Changing a minibinder against a C-deglycosylation enzyme subunit

The target is the beta subunit of a C-deglycosylation enzyme from Bacillota.

Target sequence: MGLVNNQRAYDKHLLWQGGEGNIVVGDSVVGFRFPVRIPNFRGNYLSCIEEFSFALDGQALDPDKIELVLNGKRFRIGDLPQLFAEYWYVLDVGIIEVLHEGGLQGKHRIDATMKLRYGYSAYFGVCKVVTSKCSKEYEF

Starting binder: SEEEYDRAYNQFVQFMNPIDGLLLLGRDPQPLIDELAEAVRRSGSPAARAVVRAFAEDEDDPFVVPVAREVLRAL

The two are predicted to dock like this:
């Protein structure tokens, strides 16, 4: 058990485990992938994700090179605001795929940030955007 | 282990989702709360208890905290 953690109980599960590795197309390693979960006990529509950004070893990843794979469908990160009908259930594992020539070797740290919009409710009084952040080391 | 904690997390959110649904419908969630408490007891897992405690201490969630505290009381 590490030092005191100020994160919400869900936040550490934004980055999941299982399925991480390099992406191979034919004889080429074209990038890498890692698993993600919605950090809540409620699912939400993809359009309610106001930010979904990543860093590799402290370096921000280009969103134009990132796709989300969820339930057999592929979505560009830039397209999320338009996806009013795509729902992310609490137990569904998404896969982030990053175009990155040669992939990765060894241990690397991924930082993820998700800003998730909650609709109006009596408990909040207004729409609320909750920011969840997680860092996790993966072996590629 | 991280695997044990992840399994415990899945268990908790798997129950919490329908518990929240019952609360929104004005129905009694206690049978599902009792079932979760029994599952936590049956596991004998420190990870399972740790997950429930983490949610009971989440000051920003008025739905999860009362449920998690009730689960802790039922253990």
């Amino acid at each position: 058990m590490g030092l005191v953690n100020n994160q919400r109980a869900y936040d550490k599960h934004l980055l999941w485990q299982g399925g991480e590795g390099n992406i191979v197309v034919g004889d080429s390693v074209v990038g890498f992938r890692f698993p993600v979960r919605i950090p809540n006990f409620r699912g939400n529509y993809l359009s309610c994700i106001e930010e979904f950004s990543f860093a590799l070893d402290g370096q921000a990843l280009d969103p134009d090179k990132i796709e989300l794979v969820l339930n057999g469908k592929r979505f560009r990160i830039g397209d999320l605001p338009q996806l009013f009908a795509e729902y992310w259930y609490v137990l569904d594992v998404g896969i982030i795929e990053v175009l990155h020539e040669g992939g990765l070797q060894g241990k690397h740290r991924i930082d993820a940030t998700m800003k998730l919009r909650y609709g109006y409710s009596a408990y909040f009084g207004v729409c609320k955007v909750v920011t969840s952040k997680c860092s996790k080391e993966y072996e590629f | 282990s991280e695997e044990e904690y992840d399994r415990a997390y899945n268990q908790f959110v798997q129950f919490m989702n329908p518990i929240d649904g019952l609360l929104l419908l004005g129905r009694d969630p206690q049978p599902l709360i009792d079932e979760l408490a029994e599952a936590v007891r049956r596991s004998g897992s420190p990870a399972a208890r740790a997950v429930v405690r983490a949610f009971a201490e989440d000051e920003d969630d008025p739905f999860v905290v009362p449920v998690a505290r009730e689960v802790l009381r039922a253990l």

All structures and effects described here are computational predictions of the binding interface, not measurements.

Q: What happens to affinity with histidine in place of both Glu3 and Tyr5, and tryptophan in place of Phe63? Binder Glu3 has no steady contact, Tyr5 hydrogen-bonds to target Lys12 and lies against His13, and Phe63 rests on target Arg42 and Tyr123.

A: Predicted affinity holds steady, and the starting binder remains the parent sequence. None of the new residues keeps a steady contact, suggesting that the interactions of Tyr5 and Phe63 are dispensable here.

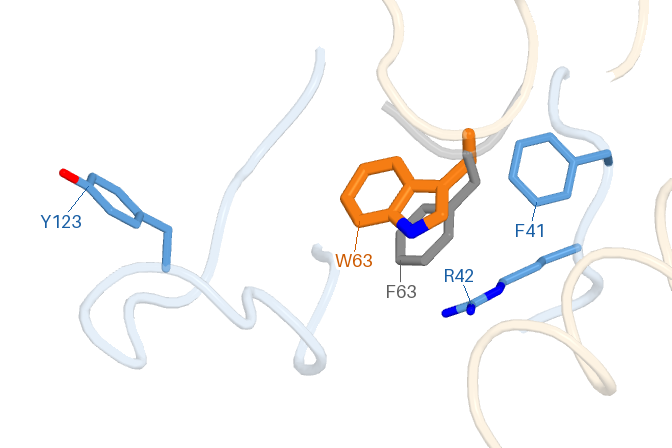
Tryptophan in place of Phe63 near target Phe41, Arg42 and Tyr123, with the old side chain gray, the new one orange and target residues blue. These views use one predicted model apiece and draw its polar contacts as dashes; some don't hold up in repeat predictions, and the text doesn't count them.

Q: With asparagine in place of Asp6, which lies against target Trp16 from the binder's first helix, how well does the variant bind?

A: It is predicted to bind better than before, and it becomes the parent sequence. Asn6 still touches Trp16, so the contacts do not explain the gain. A neutral amide may be easier than a charge to shield from water beside an aromatic ring.

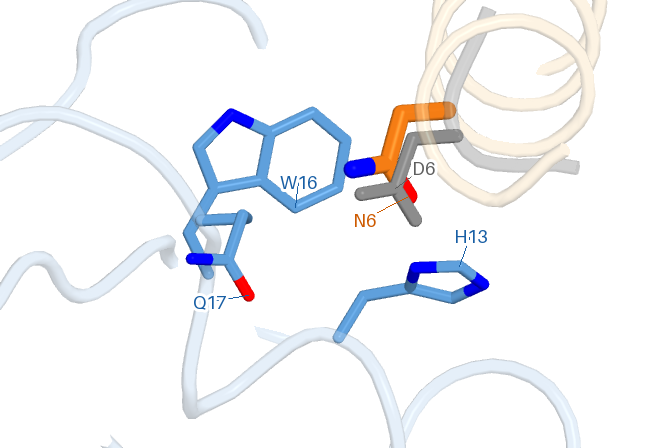
Asparagine in place of Asp6, with target His13, Trp16 and Gln17.

Q: Should leucine in place of Phe55 go into affinity maturation? This phenylalanine, in the binder's third helix, covers target Ala9 and Tyr10.

A: No; it is predicted to undermine binding severely. The variant cannot be placed reliably on the target. Leucine is hydrophobic too, but may lack the broad, flat face this loop seems to need.

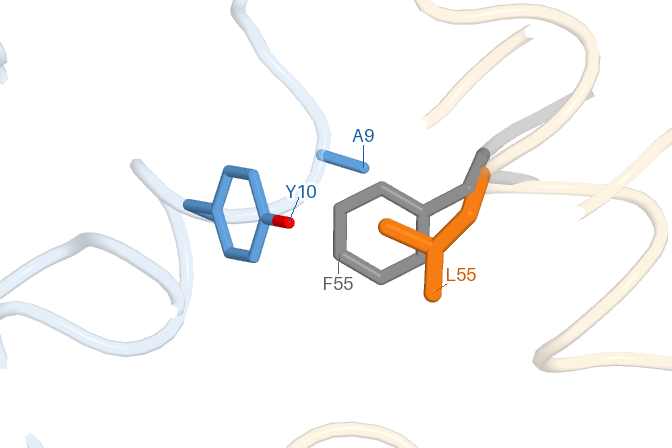
Leucine in place of Phe55, with target Ala9 and Tyr10.

Q: Is binding damaged by tyrosine in place of Asn10, glycine in place of Asp20 and glutamate in place of Asp60? Binder Asn10 touches target Trp16 and Leu91 and hydrogen-bonds to Arg37. Asp20 touches target Phe41 and forms a salt bridge with Arg42, while Asp60 has no steady partner.

A: It is; predicted binding suffers badly, and no dependable bound structure emerges. Tyrosine may crowd its site, and glycine removes a charge partner and can loosen a helix, but their effects cannot be separated.

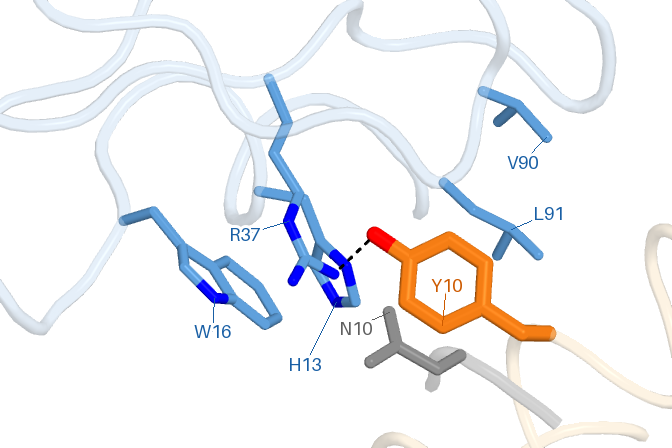
Tyrosine in place of Asn10, with target Trp16, Arg37 and Leu91.

Q: How does affinity respond to leucine in place of Val13, arginine in place of Asn17 and glycine in place of Leu25? In the first helix, Val13 only grazes target Tyr10, Arg37, Phe41, Val90 and Leu91. Asn17 hydrogen-bonds to the backbone of target Phe41, and Leu25 has no steady contact.

A: Predicted affinity rises, and all three changes enter the parent sequence. Leu13 reaches target Phe41 and Leu91, Arg17 makes a backbone hydrogen bond with target Arg42, and Gly25 stays uninvolved. Binder Ile19 replaces Met16 against target Phe41, Asp20 gains a hydrogen bond to target Tyr120, and Tyr9 leaves target Tyr10. The longer leucine plausibly fills a hydrophobic gap, though no change is tested alone.

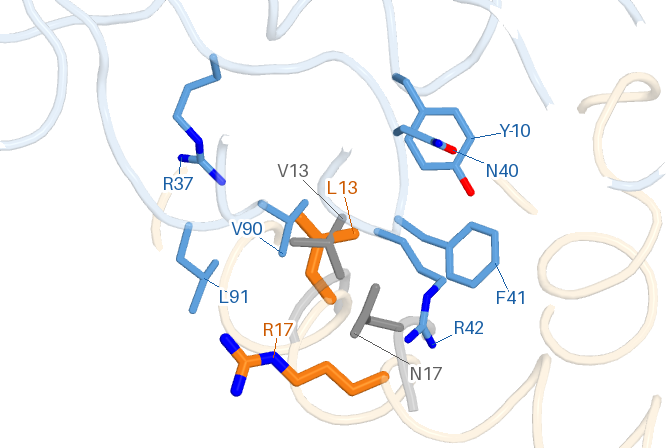
Leucine in place of Val13 and arginine in place of Asn17, with target Phe41, Arg42 and Leu91.

Q: How well does the binder hold with aspartate in place of Asn10, which touches target Trp16 and Leu91 and hydrogen-bonds to Arg37?

A: It is expected to hold about as well as before, so the parent sequence stays. Asp10 keeps the packing and forms a salt bridge with Arg37, while binder Tyr5 loses its hydrogen bond to target Lys12. The cost of partly burying a charge may cancel the added attraction.

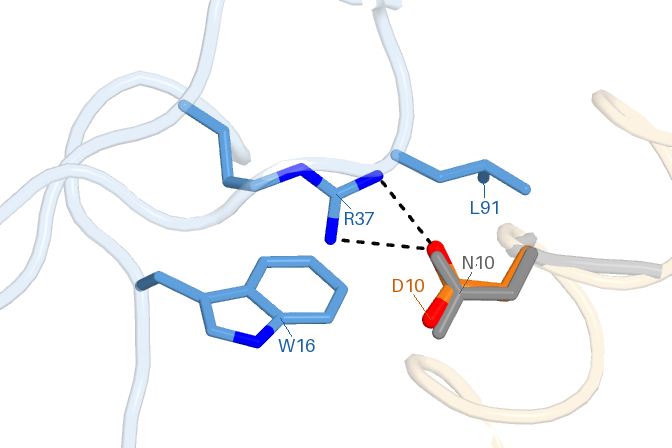
Aspartate in place of Asn10, with target Trp16, Arg37 and Leu91.

Q: Should glutamate in place of Ala54, isoleucine in place of Val64 and arginine in place of Val65 go forward? Binder Ala54 brushes target Ala9. In the fourth helix, Val64 rests on target Phe41 and Val65 has no steady contact.

A: No; together they are expected to weaken binding greatly. Glu54 forms a salt bridge with target Lys12, Ile64 stays on Phe41 and Arg65 finds no partner. However, binder Asp20 loses target Tyr120 and Leu24 loses target Tyr123, hinting that the binder sits differently.

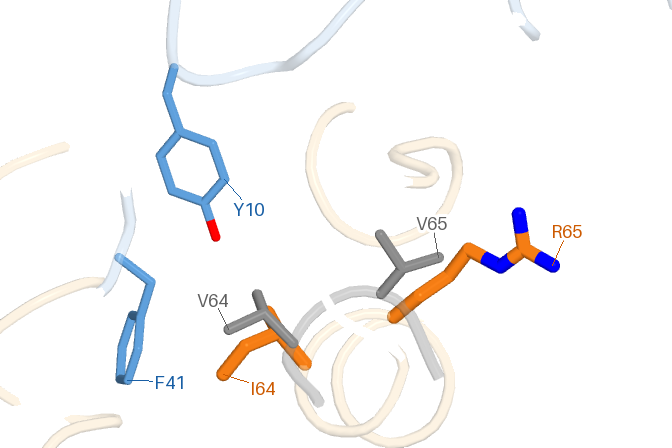
Isoleucine in place of Val64 and arginine in place of Val65, with target Tyr10 and Phe41.

Q: Does it harm binding to put aspartate in place of Asn10, leucine in place of Gln14 and isoleucine in place of Val64? Binder Asn10 contacts target Trp16, Arg37 and Leu91, Gln14 touches Leu91, and Val64 touches Phe41.

A: It does; predicted binding drops steeply. The new residues keep those partners, and binder Asp10 and Asp60 form salt bridges with target Arg37 and Arg8. Yet binder Phe63 loses the contact it has with target Phe41 in the parent sequence, and Asp20 again loses Tyr120. Since Asp10 alone is neutral, suspicion falls on the other changes or the combination.

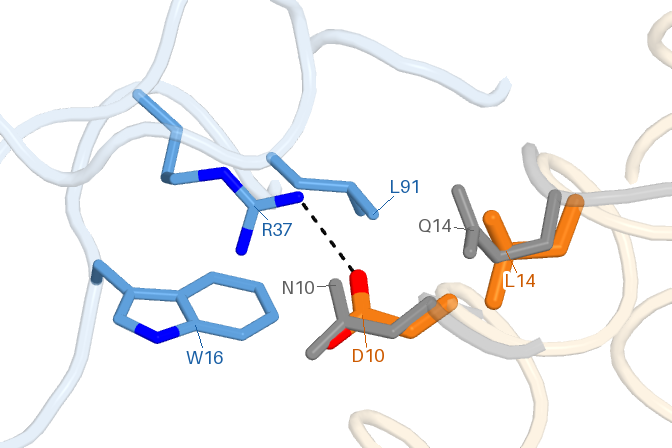
Aspartate in place of Asn10 and leucine in place of Gln14, with target Trp16, Arg37 and Leu91.

Q: What happens to affinity with only isoleucine in place of Val64, beside target Phe41?

A: Predicted affinity falls. Ile64 still touches Phe41, but binder Asp20 parts from target Tyr120, as in both earlier variants carrying Ile64. The extra carbon may nudge an already snug interface out of position, which could explain part of those larger losses.

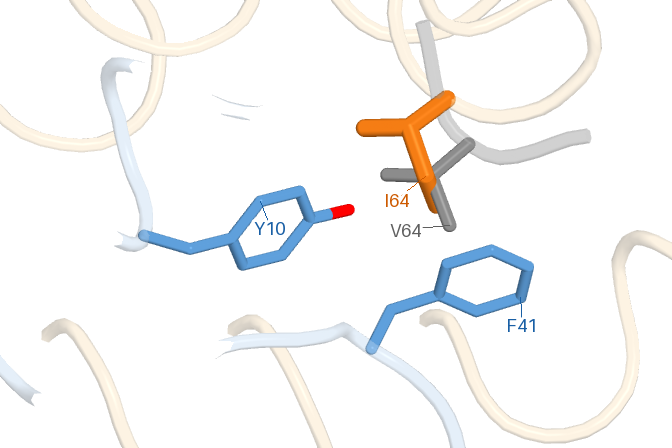
Isoleucine in place of Val64, with target Tyr10 and Phe41.

Q: How well does the binder do with aspartate in place of Asn10, glutamate in place of Ala54 and valine in place of Glu59? Binder Asn10 contacts target Trp16, Arg37 and Leu91, Ala54 skims target Ala9, and Glu59, in a loop, has no steady partner.

A: It is predicted to bind less well, and is set aside. Asp10 pairs with Arg37 and keeps Leu91 but loses Trp16. Glu54 touches Ala9 and pairs with target Lys12, while Val59 makes no lasting contact. The new salt bridges may not repay the lost packing.

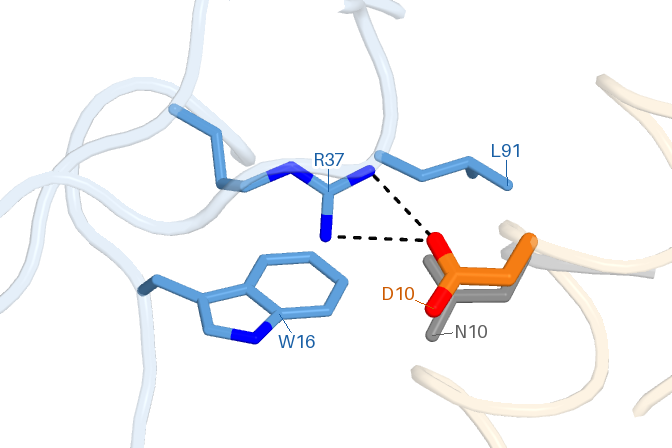
Aspartate in place of Asn10, with target Trp16, Arg37 and Leu91.

Q: Should tyrosine in place of Phe55, leucine in place of Pro62 and methionine in place of Phe63 be adopted? Binder Phe55 covers target Ala9 and Tyr10, Pro62 meets target Tyr123 and Phe124, and Phe63 lies against target Phe41, Tyr120 and Tyr123.

A: No; they are expected to undermine binding severely, and the modelled placement is uncertain. Tryptophan is tolerated at position 63 in an earlier variant, whereas leucine at 55 is not, so the added hydroxyl at 55 is a suspect. Losing proline's rigidity or the ring at 63 could also matter.

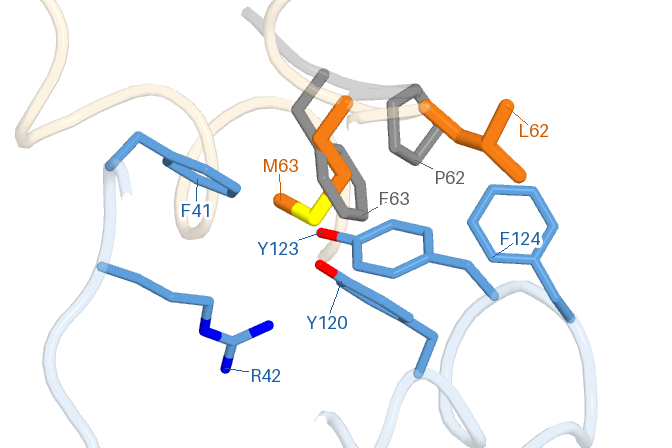
Methionine in place of Phe63 and leucine in place of Pro62, with target Phe41, Tyr120, Tyr123 and Phe124.

Q: Is binding damaged by glutamate alone in place of Ala54, which just reaches target Ala9?

A: It is not; predicted binding is stable, and the parent sequence is kept. Glu54 lies against Ala9 and forms a salt bridge with target Lys12. Water may compete well for these charges, leaving little net gain.

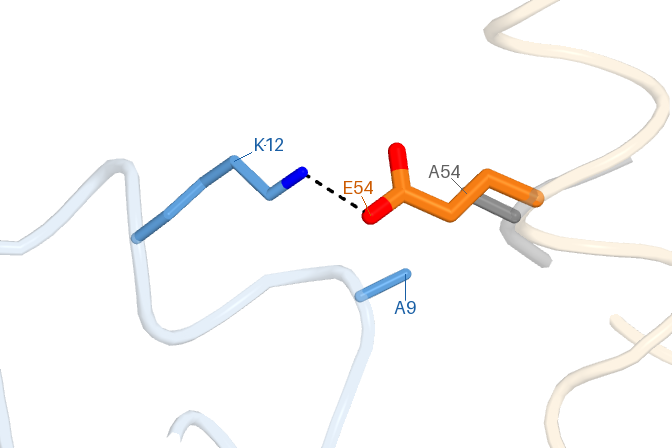
Glutamate in place of Ala54, with target Ala9 and Lys12.

Q: What happens to affinity with glutamate in place of both Tyr5 and Asp20, and valine in place of Glu59? Binder Tyr5 contacts target Lys12 and His13. Asp20 touches target Phe41, pairs with Arg42 and hydrogen-bonds to Tyr120, while Glu59 has no steady contact.

A: Predicted affinity rises, making this the parent sequence. Glu5 forms a salt bridge with Lys12 and keeps His13, Glu20 keeps Phe41 and Arg42 but not Tyr120, and Val59 now lies against target Asn6 and Gln7. Binder Tyr9 regains target Tyr10, Met16 and Arg17 take over from Ile19 on Phe41, and Leu24 leaves target Tyr123. Charge pairing and new packing may both help. Val59 also occurs in a variant predicted to be weaker, so any benefit from it may depend on context.

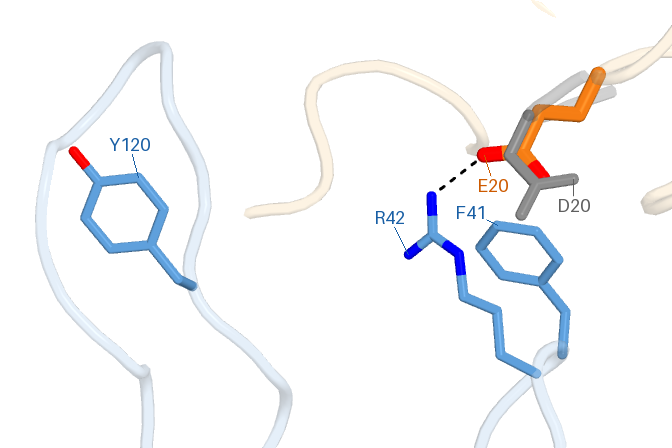
Glutamate in place of Asp20, with target Phe41, Arg42 and Tyr120.

Q: How well does the binder hold with aspartate in place of Asn10, valine in place of Phe12 and glutamate in place of Ala54? Binder Asn10 contacts target Trp16, Arg37 and Leu91, Phe12 has no steady target contact, and Ala54 sits near target Ala9.

A: It is expected to hold far less well than before. Asp10 pairs with Arg37 and Val12 stays off the target. Glu54 pairs with target Lys12, while binder Glu5 loses both Lys12 and His13, as though the glutamates compete. Binder Met16 also leaves target Phe41, and new contacts with target Val90 and Arg8 do not compensate. Shrinking Phe12 might additionally weaken the binder's own fold.

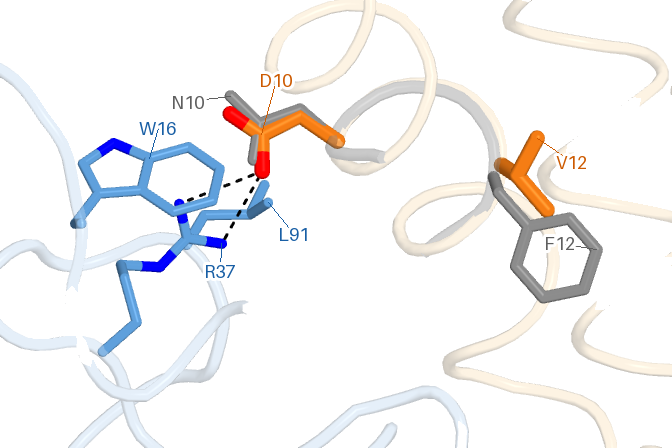
Aspartate in place of Asn10 and valine in place of Phe12, with target Trp16, Arg37 and Leu91.

Q: Should leucine in place of Glu2, phenylalanine in place of Tyr9 and lysine in place of Arg17 go forward? Binder Glu2 touches target Gln17 and pairs with Lys136. Tyr9 lies against target Tyr10, His13 and Trp16, and Arg17 against target Phe41 and the like-charged Arg42.

A: No; they are predicted to weaken binding sharply, and the model finds no convincing way to seat the binder. Losing the salt bridge, the tyrosine hydroxyl or arginine's flat end could each contribute.

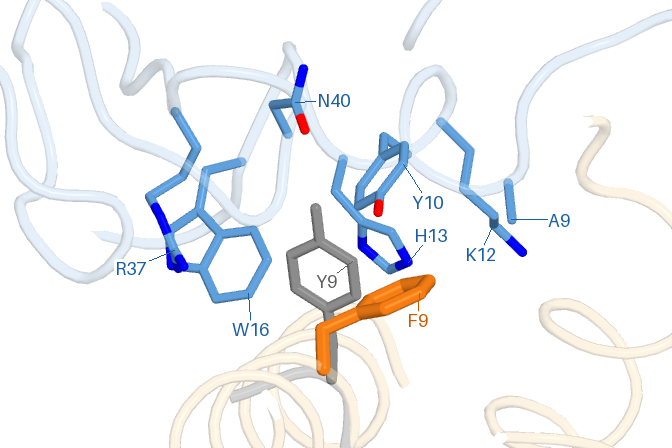
Phenylalanine in place of Tyr9, laid onto the earlier design's pose, with target Tyr10, His13 and Trp16.

Q: In the current parent sequence, is binding harmed by aspartate alone in place of Asn10, the neighbor of target Trp16, Arg37 and Leu91?

A: It is not; predicted binding is about the same, and Asn10 stays. Asp10 keeps the packing and turns the hydrogen bond to Arg37 into a salt bridge. Either small polar residue seems to suit this site.

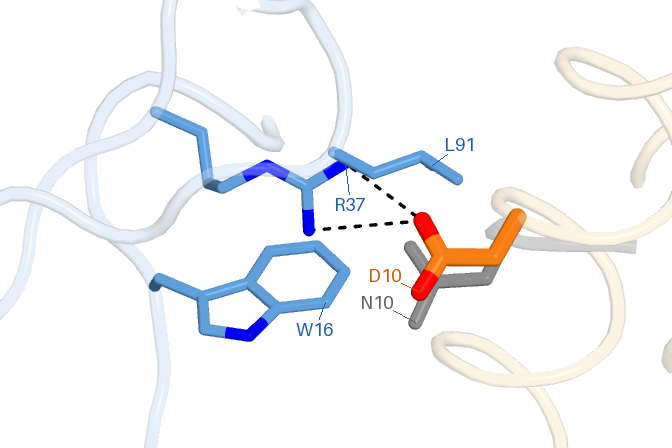
Aspartate in place of Asn10, with target Trp16, Arg37 and Leu91.

The best design carries Glu5, Asn6, Leu13, Arg17, Glu20, Gly25 and Val59. It has a confidently modelled interface and is predicted to bind far better than the starting binder.

Final binder: SEEEENRAYNQFLQFMRPIEGLLLGGRDPQPLIDELAEAVRRSGSPAARAVVRAFAEDVDDPFVVPVAREVLRAL

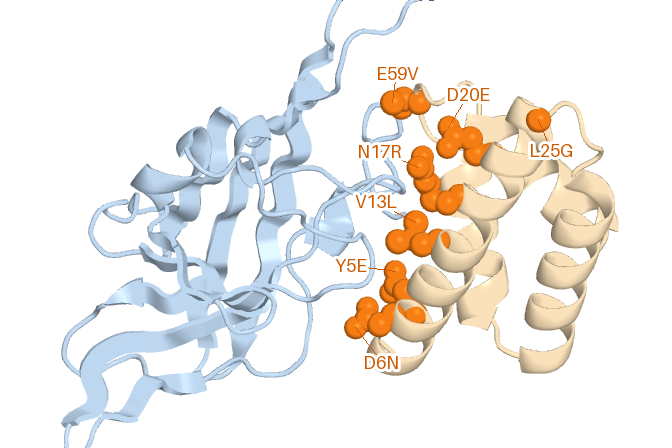
The final complex, with the target pale blue, the binder pale orange and side chains that differ from the start as orange spheres.

The predictions favor a binder that surrounds target Phe41, using Leu13, Met16, Arg17 and Glu20 from the first helix and Phe63 and Val64 from the fourth. Around target Trp16, they favor aromatic Tyr9, neutral Asn6 and asparagine or aspartate at position 10, facing target Arg37. Binder Phe55 covers target Ala9 and Tyr10, with Asp58, Val59 and Asp61 gripping the same loop. Acidic side chains at binder positions 2, 5 and 20 meet target Lys136, Lys12 and Arg42, although their separate contributions are untested.

The predictions argue against leucine at position 55, isoleucine at 64 and combining Asp10 with Glu54. They also give little reason to add salt bridges for their own sake, since those introduced singly bring no computed gain.